# An antibody Fv against the acidic face of a cupin

The starting design was an antibody Fv whose heavy and light loops lay across several strands of a cupin and the loops beside them.

Target cupin: MSSDSDSDGDTGLDEYAAALADPGLEPGDGEVETAELVVTDDVLVKAFALGPGAELEAHDHPDSTNVFHVLEGTVTVVRGEDEEAIEAPGVVRHDRGVPHGARNETEETVIFTASLCPLPS

Starting design: VH: QVQLVESGPALVKPTQTLTLTCSFSGFSLDTKGTALSWIRQPPGKALEWLALINYNDIPFYSSSLKTRLTISKDTSKSQVVLTMTNMDPVDTATYYCAREKGWLRRRKGGLDLWGRGTLVTVSS VL: QPVLTQPPSASGTPGQRVTISCSGSSSNIQFNYPSWYQQVPGTAPKLLIYGKNKRPSGVPDRFSGSKSATSASLAISGLQSEDEADYYCAATPITVVGVLVFGGGTKLTVL

All structures and binding outcomes here are predictions, with no experimental measurements behind them. Numbering runs sequentially along each chain, and binder residues are marked heavy or light.

Heavy Lys32 formed a salt bridge with target Glu15, heavy Arg105 and Arg106 with target Asp22, and light Lys52 with target Glu31 and Glu33. In CDR-L3, light Ile94 rested against target Val32, Phe48 and Leu56, while the loop's backbone hydrogen-bonded to target Lys46. Each candidate was made from, and compared with, the best design so far, called the reference.

## CDR-H3 and the surrounding loops

With heavy Arg106Tyr + light Val97Leu, the binder was predicted to fall far short of the reference. Heavy Arg106 had paired with target Asp22, and light Val97 had lain against target Glu36 and Leu44. The candidate could not be placed reliably, so its contacts offered no way to weigh the lost charge against the added bulk.

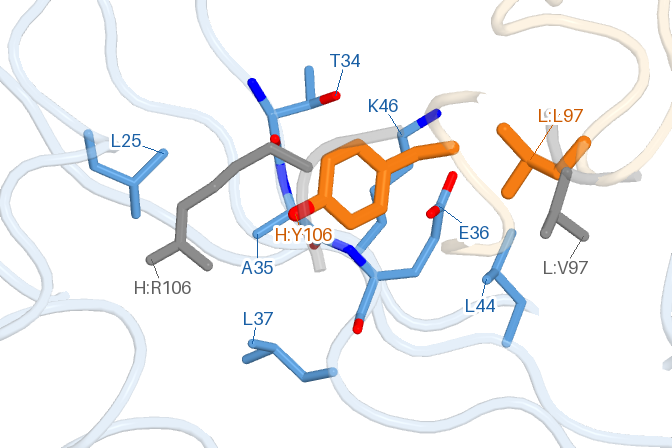
Heavy Arg106Tyr + light Val97Leu laid onto the earlier pose near target Glu36 and Leu44, with old side chains gray, new ones orange and target residues blue. In every panel, a dashed line is a polar contact in that particular model; the text goes by what most predictions agree on, which may be fewer bonds.

For predicted binding, heavy Leu104Phe + Arg106Pro was beneficial. Heavy Phe104 kept the leucine's contact with target Glu36 and added a hydrogen bond between their backbones. Heavy Pro106 exchanged the salt bridge to target Asp22 for packing on target Ala35, and heavy Phe60 reached target Leu119. Proline restricts the backbone and may have helped settle the loop against the strand, although neither mutation was tested alone. This candidate became the reference.

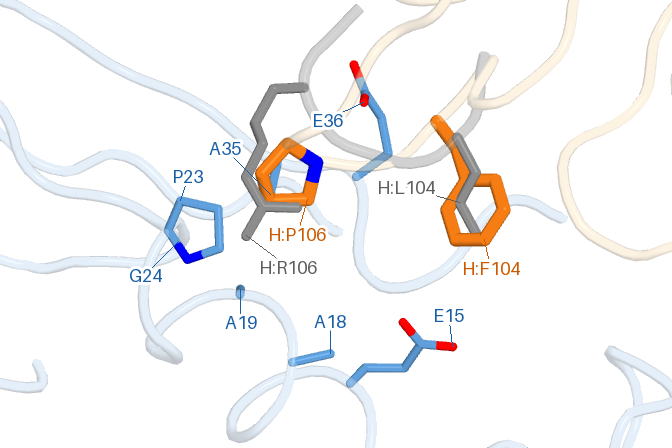
Heavy Leu104Phe + Arg106Pro with target Ala19, Ala35 and Glu36.

The heavy Lys32Arg + light Lys52His + light Val96Met form was expected to grip the target about as tightly as the reference. In a shifted pose, heavy position 32 lost its salt bridges to target Asp10 and Glu15, and light position 52 lost those to target Glu31 and Glu33. New packing, of light Met96 on target Ser121 and light Val97 on target Val39, may have compensated. The mutations were not kept.

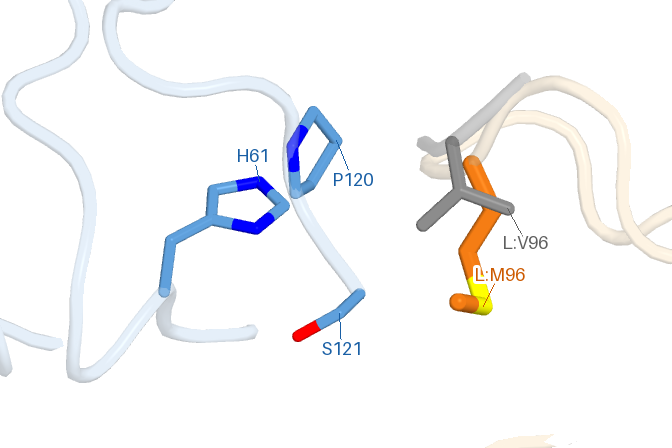
Light Val96Met with target His61, Pro120 and Ser121.

The candidate carrying heavy Lys32His + Phe60Leu + Arg107Met greatly underperformed the reference in the predictions. Heavy His32 touched target Glu15 without the lysine's salt bridges, as suits a mostly uncharged side chain. Heavy Leu60 scarcely reached target Leu119, where the ring had packed. These losses apparently outweighed a new contact between heavy Met107 and target Glu33.

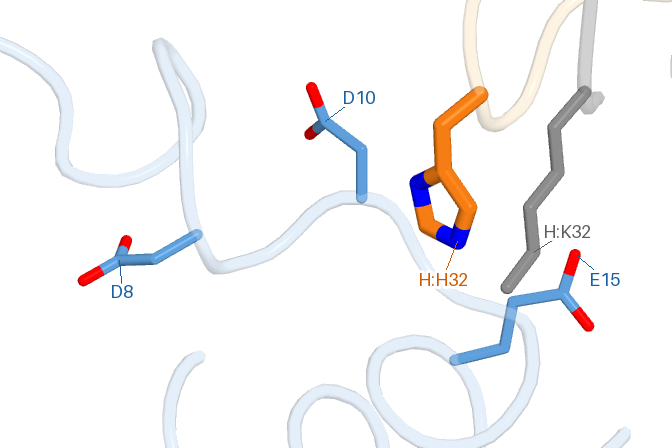
Heavy Lys32His with target Asp8, Asp10 and Glu15.

## The acidic patches facing each chain

In terms of computed binding, light Ser27Leu + Asn28Ser + Tyr33Lys was detrimental. Light Leu27 and Ser28 made firmer contact with target Glu57, but light Lys33 lost the tyrosine's hydrogen bond and packing with target Glu33. Light Lys52 also lost its salt bridge to that glutamate. A positive charge near an acid did not guarantee a pairing, perhaps because the geometry was unsuitable.

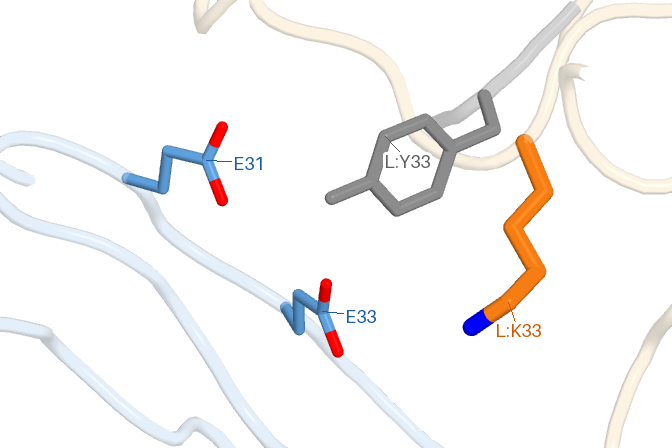
Light Tyr33Lys with target Glu31 and Glu33.

The heavy Phe60Tyr + light Lys52Asp + light Thr95Pro form was predicted to hold the target far less tightly. The original side chains had met target Leu119, the Glu31 and Glu33 pair, and His59, respectively. No dependable pose emerged for their replacements. Repulsion between light Asp52 and the target glutamates was a plausible but unproven contributor.

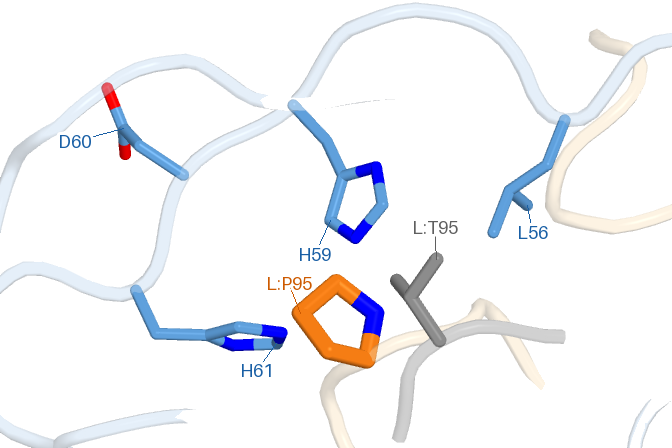
Light Thr95Pro laid onto the earlier pose near target Leu56, His59 and His61.

With heavy Lys32Arg + Arg105Thr + Arg107Asn, the binder was predicted to outperform the reference. Heavy Arg32 kept a salt bridge to target Glu15, though not to Asp10. The two CDR-H3 arginines had only grazed the target, and their smaller replacements did likewise. The contacts did not explain the gain, although removing crowded, unpaired charges may have helped the loop. All three mutations were carried forward.

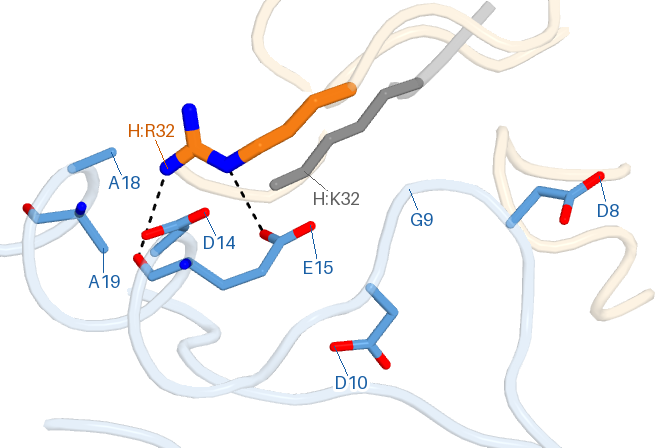
Heavy Lys32Arg with target Asp10, Asp14 and Glu15.

## CDR-L3 and its neighbours

As far as modelled binding went, heavy Trp103Phe + light Thr92Arg + light Val96Gln was strongly detrimental. The smaller heavy Phe103 lost the tryptophan's packing on target Val39, and light Gln96 lacked the valine's backbone hydrogen bond to target Lys46. Light position 92 had no lasting target contact before or after. Because the pose also moved, the losses could not be assigned to individual mutations.

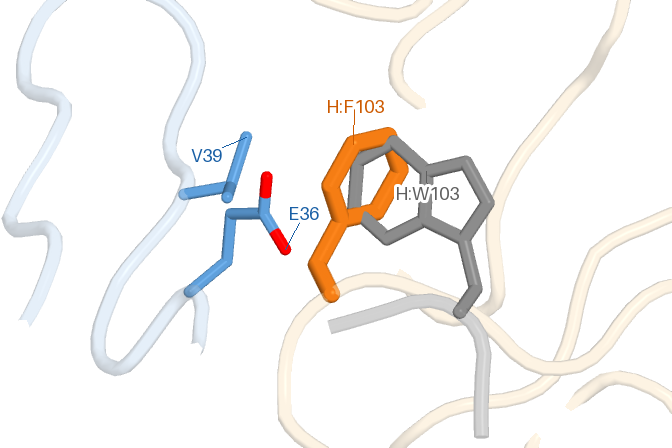
Heavy Trp103Phe near target Glu36 and Val39, with the old binder laid onto the new pose.

The heavy Arg32His + light Thr95Gln form had a weaker predicted grip. Light Gln95 preserved contact with target His59 and extended to Leu56, but heavy His32 gave up the salt bridge to target Glu15. As with the earlier histidine there, packing gained elsewhere seemed insufficient to replace a charge pair.

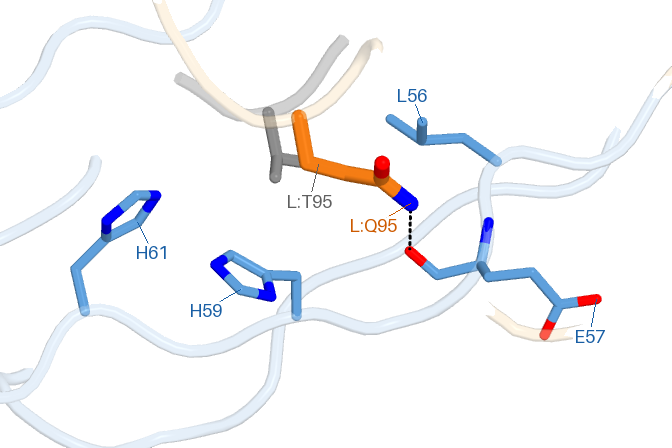
Light Thr95Gln with target Leu56 and His59.

The binder bearing light Tyr33Phe + Thr92Arg was computed to perform far below the reference. Phenylalanine lacks the hydroxyl of light Tyr33, which had hydrogen-bonded to target Glu31 and Glu33. The arginine added bulk and charge at a position with no stable target contact. Either could have mattered, and the pose was too uncertain to distinguish them.

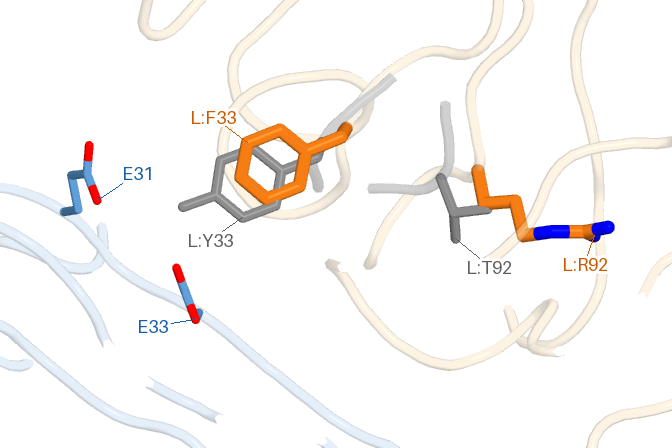
Light Tyr33Phe + Thr92Arg with target Glu31 and Glu33.

For expected binding, light Phe31Ile + Thr92Arg was unfavorable. Neither original residue had steadily engaged the target; light Ile31 now brushed target Val32, while light Arg92 found no target partner. Despite some gains elsewhere, light Tyr33 lost its hydrogen bond to target Glu31 and heavy Ile58 left target Asp41. The effect was probably indirect, through the shape of the loops.

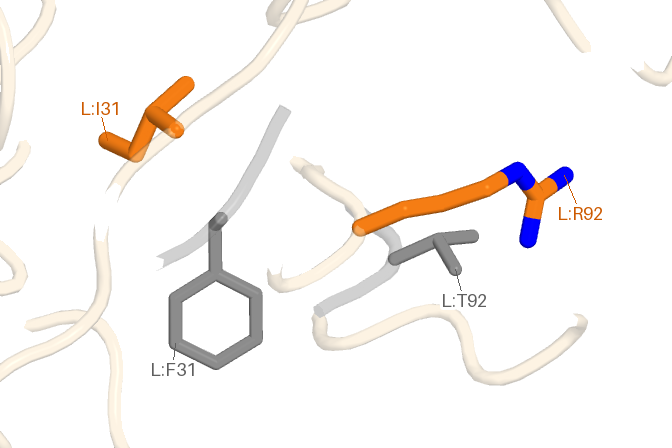
Light Phe31Ile + Thr92Arg, with no target residue close enough to be drawn.

The heavy Arg32Glu + heavy Phe104Ser + light Ile94Pro form was modelled as gripping less tightly. Charge reversal at heavy position 32 removed the salt bridge to target Glu15. Heavy Ser104 lost both packing on target Ala19 and the backbone bond to target Glu36. Light Pro94 retained most of the isoleucine's contacts, except that with target Thr34, suggesting that the heavy mutations cost more.

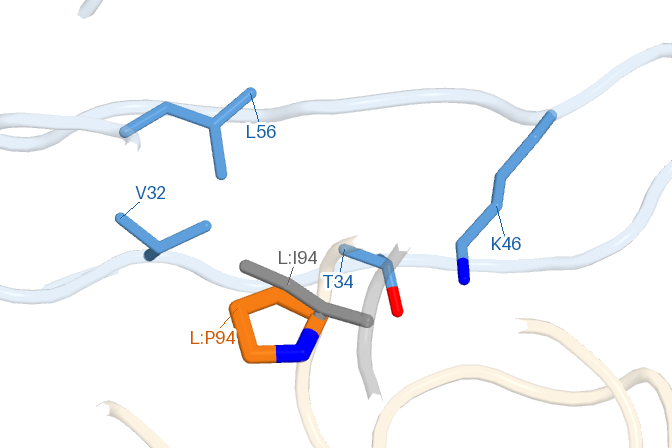
Light Ile94Pro with target Val32, Thr34, Lys46 and Leu56.

## The target segment from Glu36 to Val39 and its flanks

With heavy Asn54Leu + light Ile29Pro + light Val96Gln, the binder surpassed the reference in predicted binding. Heavy Leu54 packed on target Val39, a nonpolar partner that the asparagine had only skimmed, and heavy Phe60 joined it. Light Pro29 gained contact with target Glu57, while light Gln96 preserved the backbone bond to target Lys46. Better packing may have offset the hydrogen bonds lost from heavy Phe104 to target Glu36 and from light Tyr33 to target Glu33.

This candidate became the reference. Light Val96Gln had earlier appeared in a much poorer combination, a reminder that a group's outcome need not apply to each member.

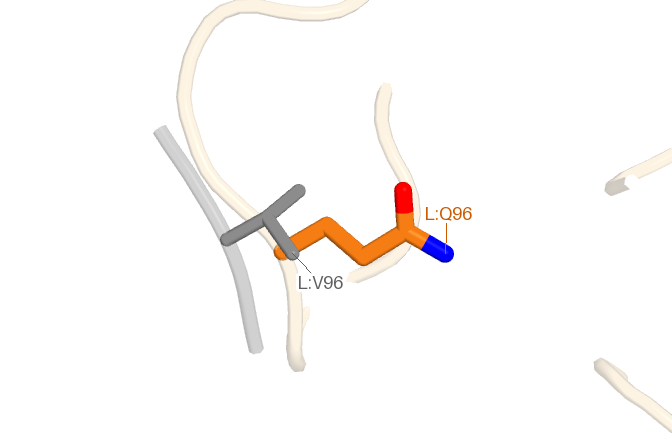
Light Val96Gln, with no target residue near enough to be shown.

As far as predicted binding went, heavy Phe104Leu + heavy Pro106Arg + light Gln96Glu was detrimental. Heavy Phe104 had by now covered target Glu36, Leu37 and Val39, whereas leucine reached only Glu36. Heavy Arg106 traded target Ala35 for Gly24 without recovering its original salt bridge. Light Glu96 kept the backbone bond but brought negative charge toward an acidic target, which may have compounded the reduced packing.

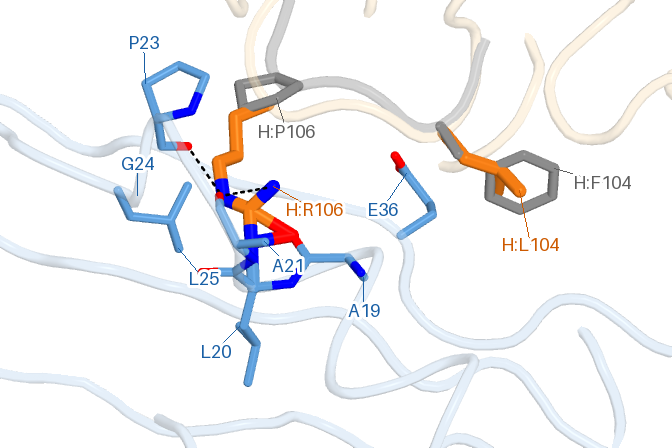
Heavy Phe104Leu + Pro106Arg with target Gly24, Leu25 and Glu36.

The heavy Tyr55Lys + heavy Asn107Pro + light Ser27Ala form was expected to hold the target more loosely. Where the tyrosine had only brushed target Asp10, heavy Lys55 engaged target Asp6 through Asp8, including a salt bridge to Asp6. The other mutations removed marginal contacts. Meanwhile, heavy Phe104 left target Leu37 and light Gln30 stopped packing on target Glu57. Contacts with a probably flexible terminus may have been a poor exchange for these.

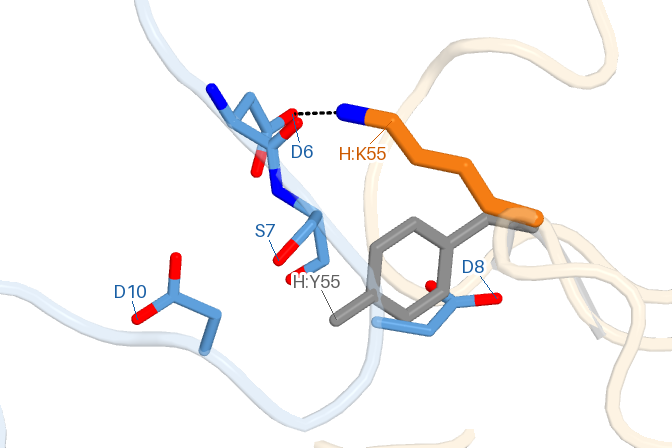
Heavy Tyr55Lys with target Asp6, Ser7, Asp8 and Asp10.

With heavy Arg32Gln + Phe104Tyr, the binder was predicted to underperform the reference. Neutral heavy Gln32 lost the arginine's salt bridge, now to target Asp10, and its hydrogen bond to the backbone of target Leu37. Heavy Tyr104 regained the backbone bond to target Glu36 but left Leu37 and Val39, possibly because its hydroxyl was ill suited to that nonpolar patch.

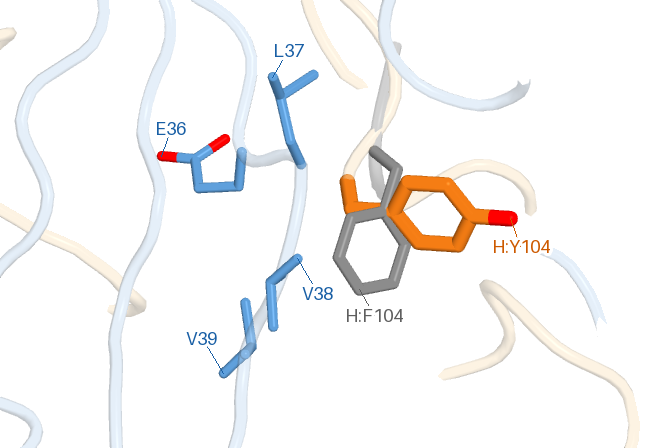
Heavy Phe104Tyr with target Glu36, Leu37 and Val39.

For computed binding, heavy Thr31Asn + Phe60Tyr + Phe104Tyr was highly detrimental. Heavy position 31 had no persistent target contact in either form. Heavy Tyr60 kept target Val39 but lost Leu119, and heavy Tyr104 again lost target Leu37 and Val39. Both added hydroxyls thus accompanied a retreat from hydrophobic partners, suggesting a preference for plain phenyl rings.

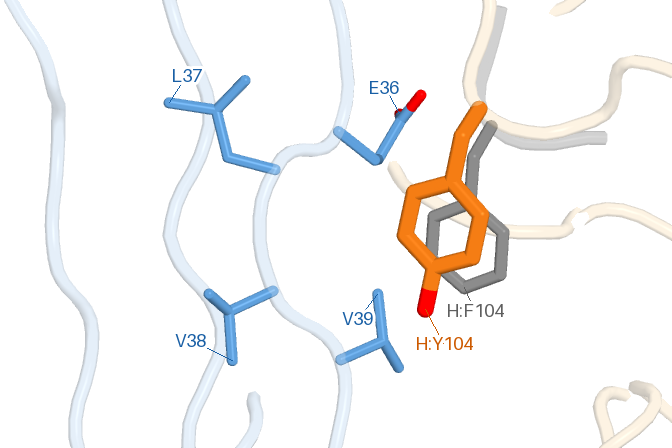
Heavy Phe104Tyr beside the target segment from Glu36 to Val39.

## The interface as a whole

The best design carried heavy Lys32Arg + Asn54Leu + Leu104Phe + Arg105Thr + Arg106Pro + Arg107Asn and light Ile29Pro + Val96Gln. It was predicted to bind far better than the start, and its interface was modelled with confidence.

Final design: VH: QVQLVESGPALVKPTQTLTLTCSFSGFSLDTRGTALSWIRQPPGKALEWLALILYNDIPFYSSSLKTRLTISKDTSKSQVVLTMTNMDPVDTATYYCAREKGWFTPNKGGLDLWGRGTLVTVSS VL: QPVLTQPPSASGTPGQRVTISCSGSSSNPQFNYPSWYQQVPGTAPKLLIYGKNKRPSGVPDRFSGSKSATSASLAISGLQSEDEADYYCAATPITQVGVLVFGGGTKLTVL

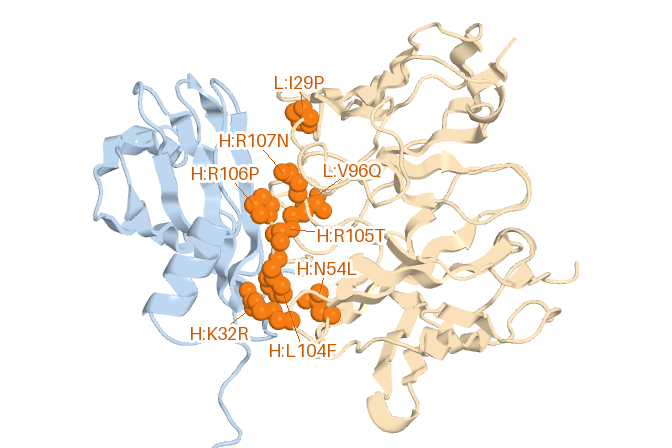
The final complex, with the target pale blue, the binder pale orange and side chains that differ from the start as orange spheres.

The predictions favored nonpolar cover for target Leu37, Val39 and Leu119, supplied by heavy Leu54, Ile58, Phe60, Trp103 and Phe104, with heavy Pro106 against target Leu25 and Ala35. Light Ile94 and Val97 added aliphatic packing around target Val32, Leu56 and Leu44, and light Thr95 met target His59. Light position 96 reached target Lys46 through its backbone, a bond compatible with several side chains.

Around this packing, they favored well-placed polar groups: a positive side chain at heavy position 32 near target Asp10 and Glu15, heavy Lys108 at target Glu36, and light Tyr33 and Lys52 at target Glu31 and Glu33. Light Pro29 and Gln30 lay against target Glu57. More positive charge was not automatically useful, since the best design had shed three CDR-H3 arginines.

The predictions disfavored candidates with neutral or acidic residues at heavy position 32, smaller or hydroxyl-bearing replacements for heavy Phe60 and Phe104, loss of light Tyr33, an acid at light position 52, or arginine at light position 92. Because every candidate combined mutations, these preferences remain inferences, firmest where they recurred in different combinations.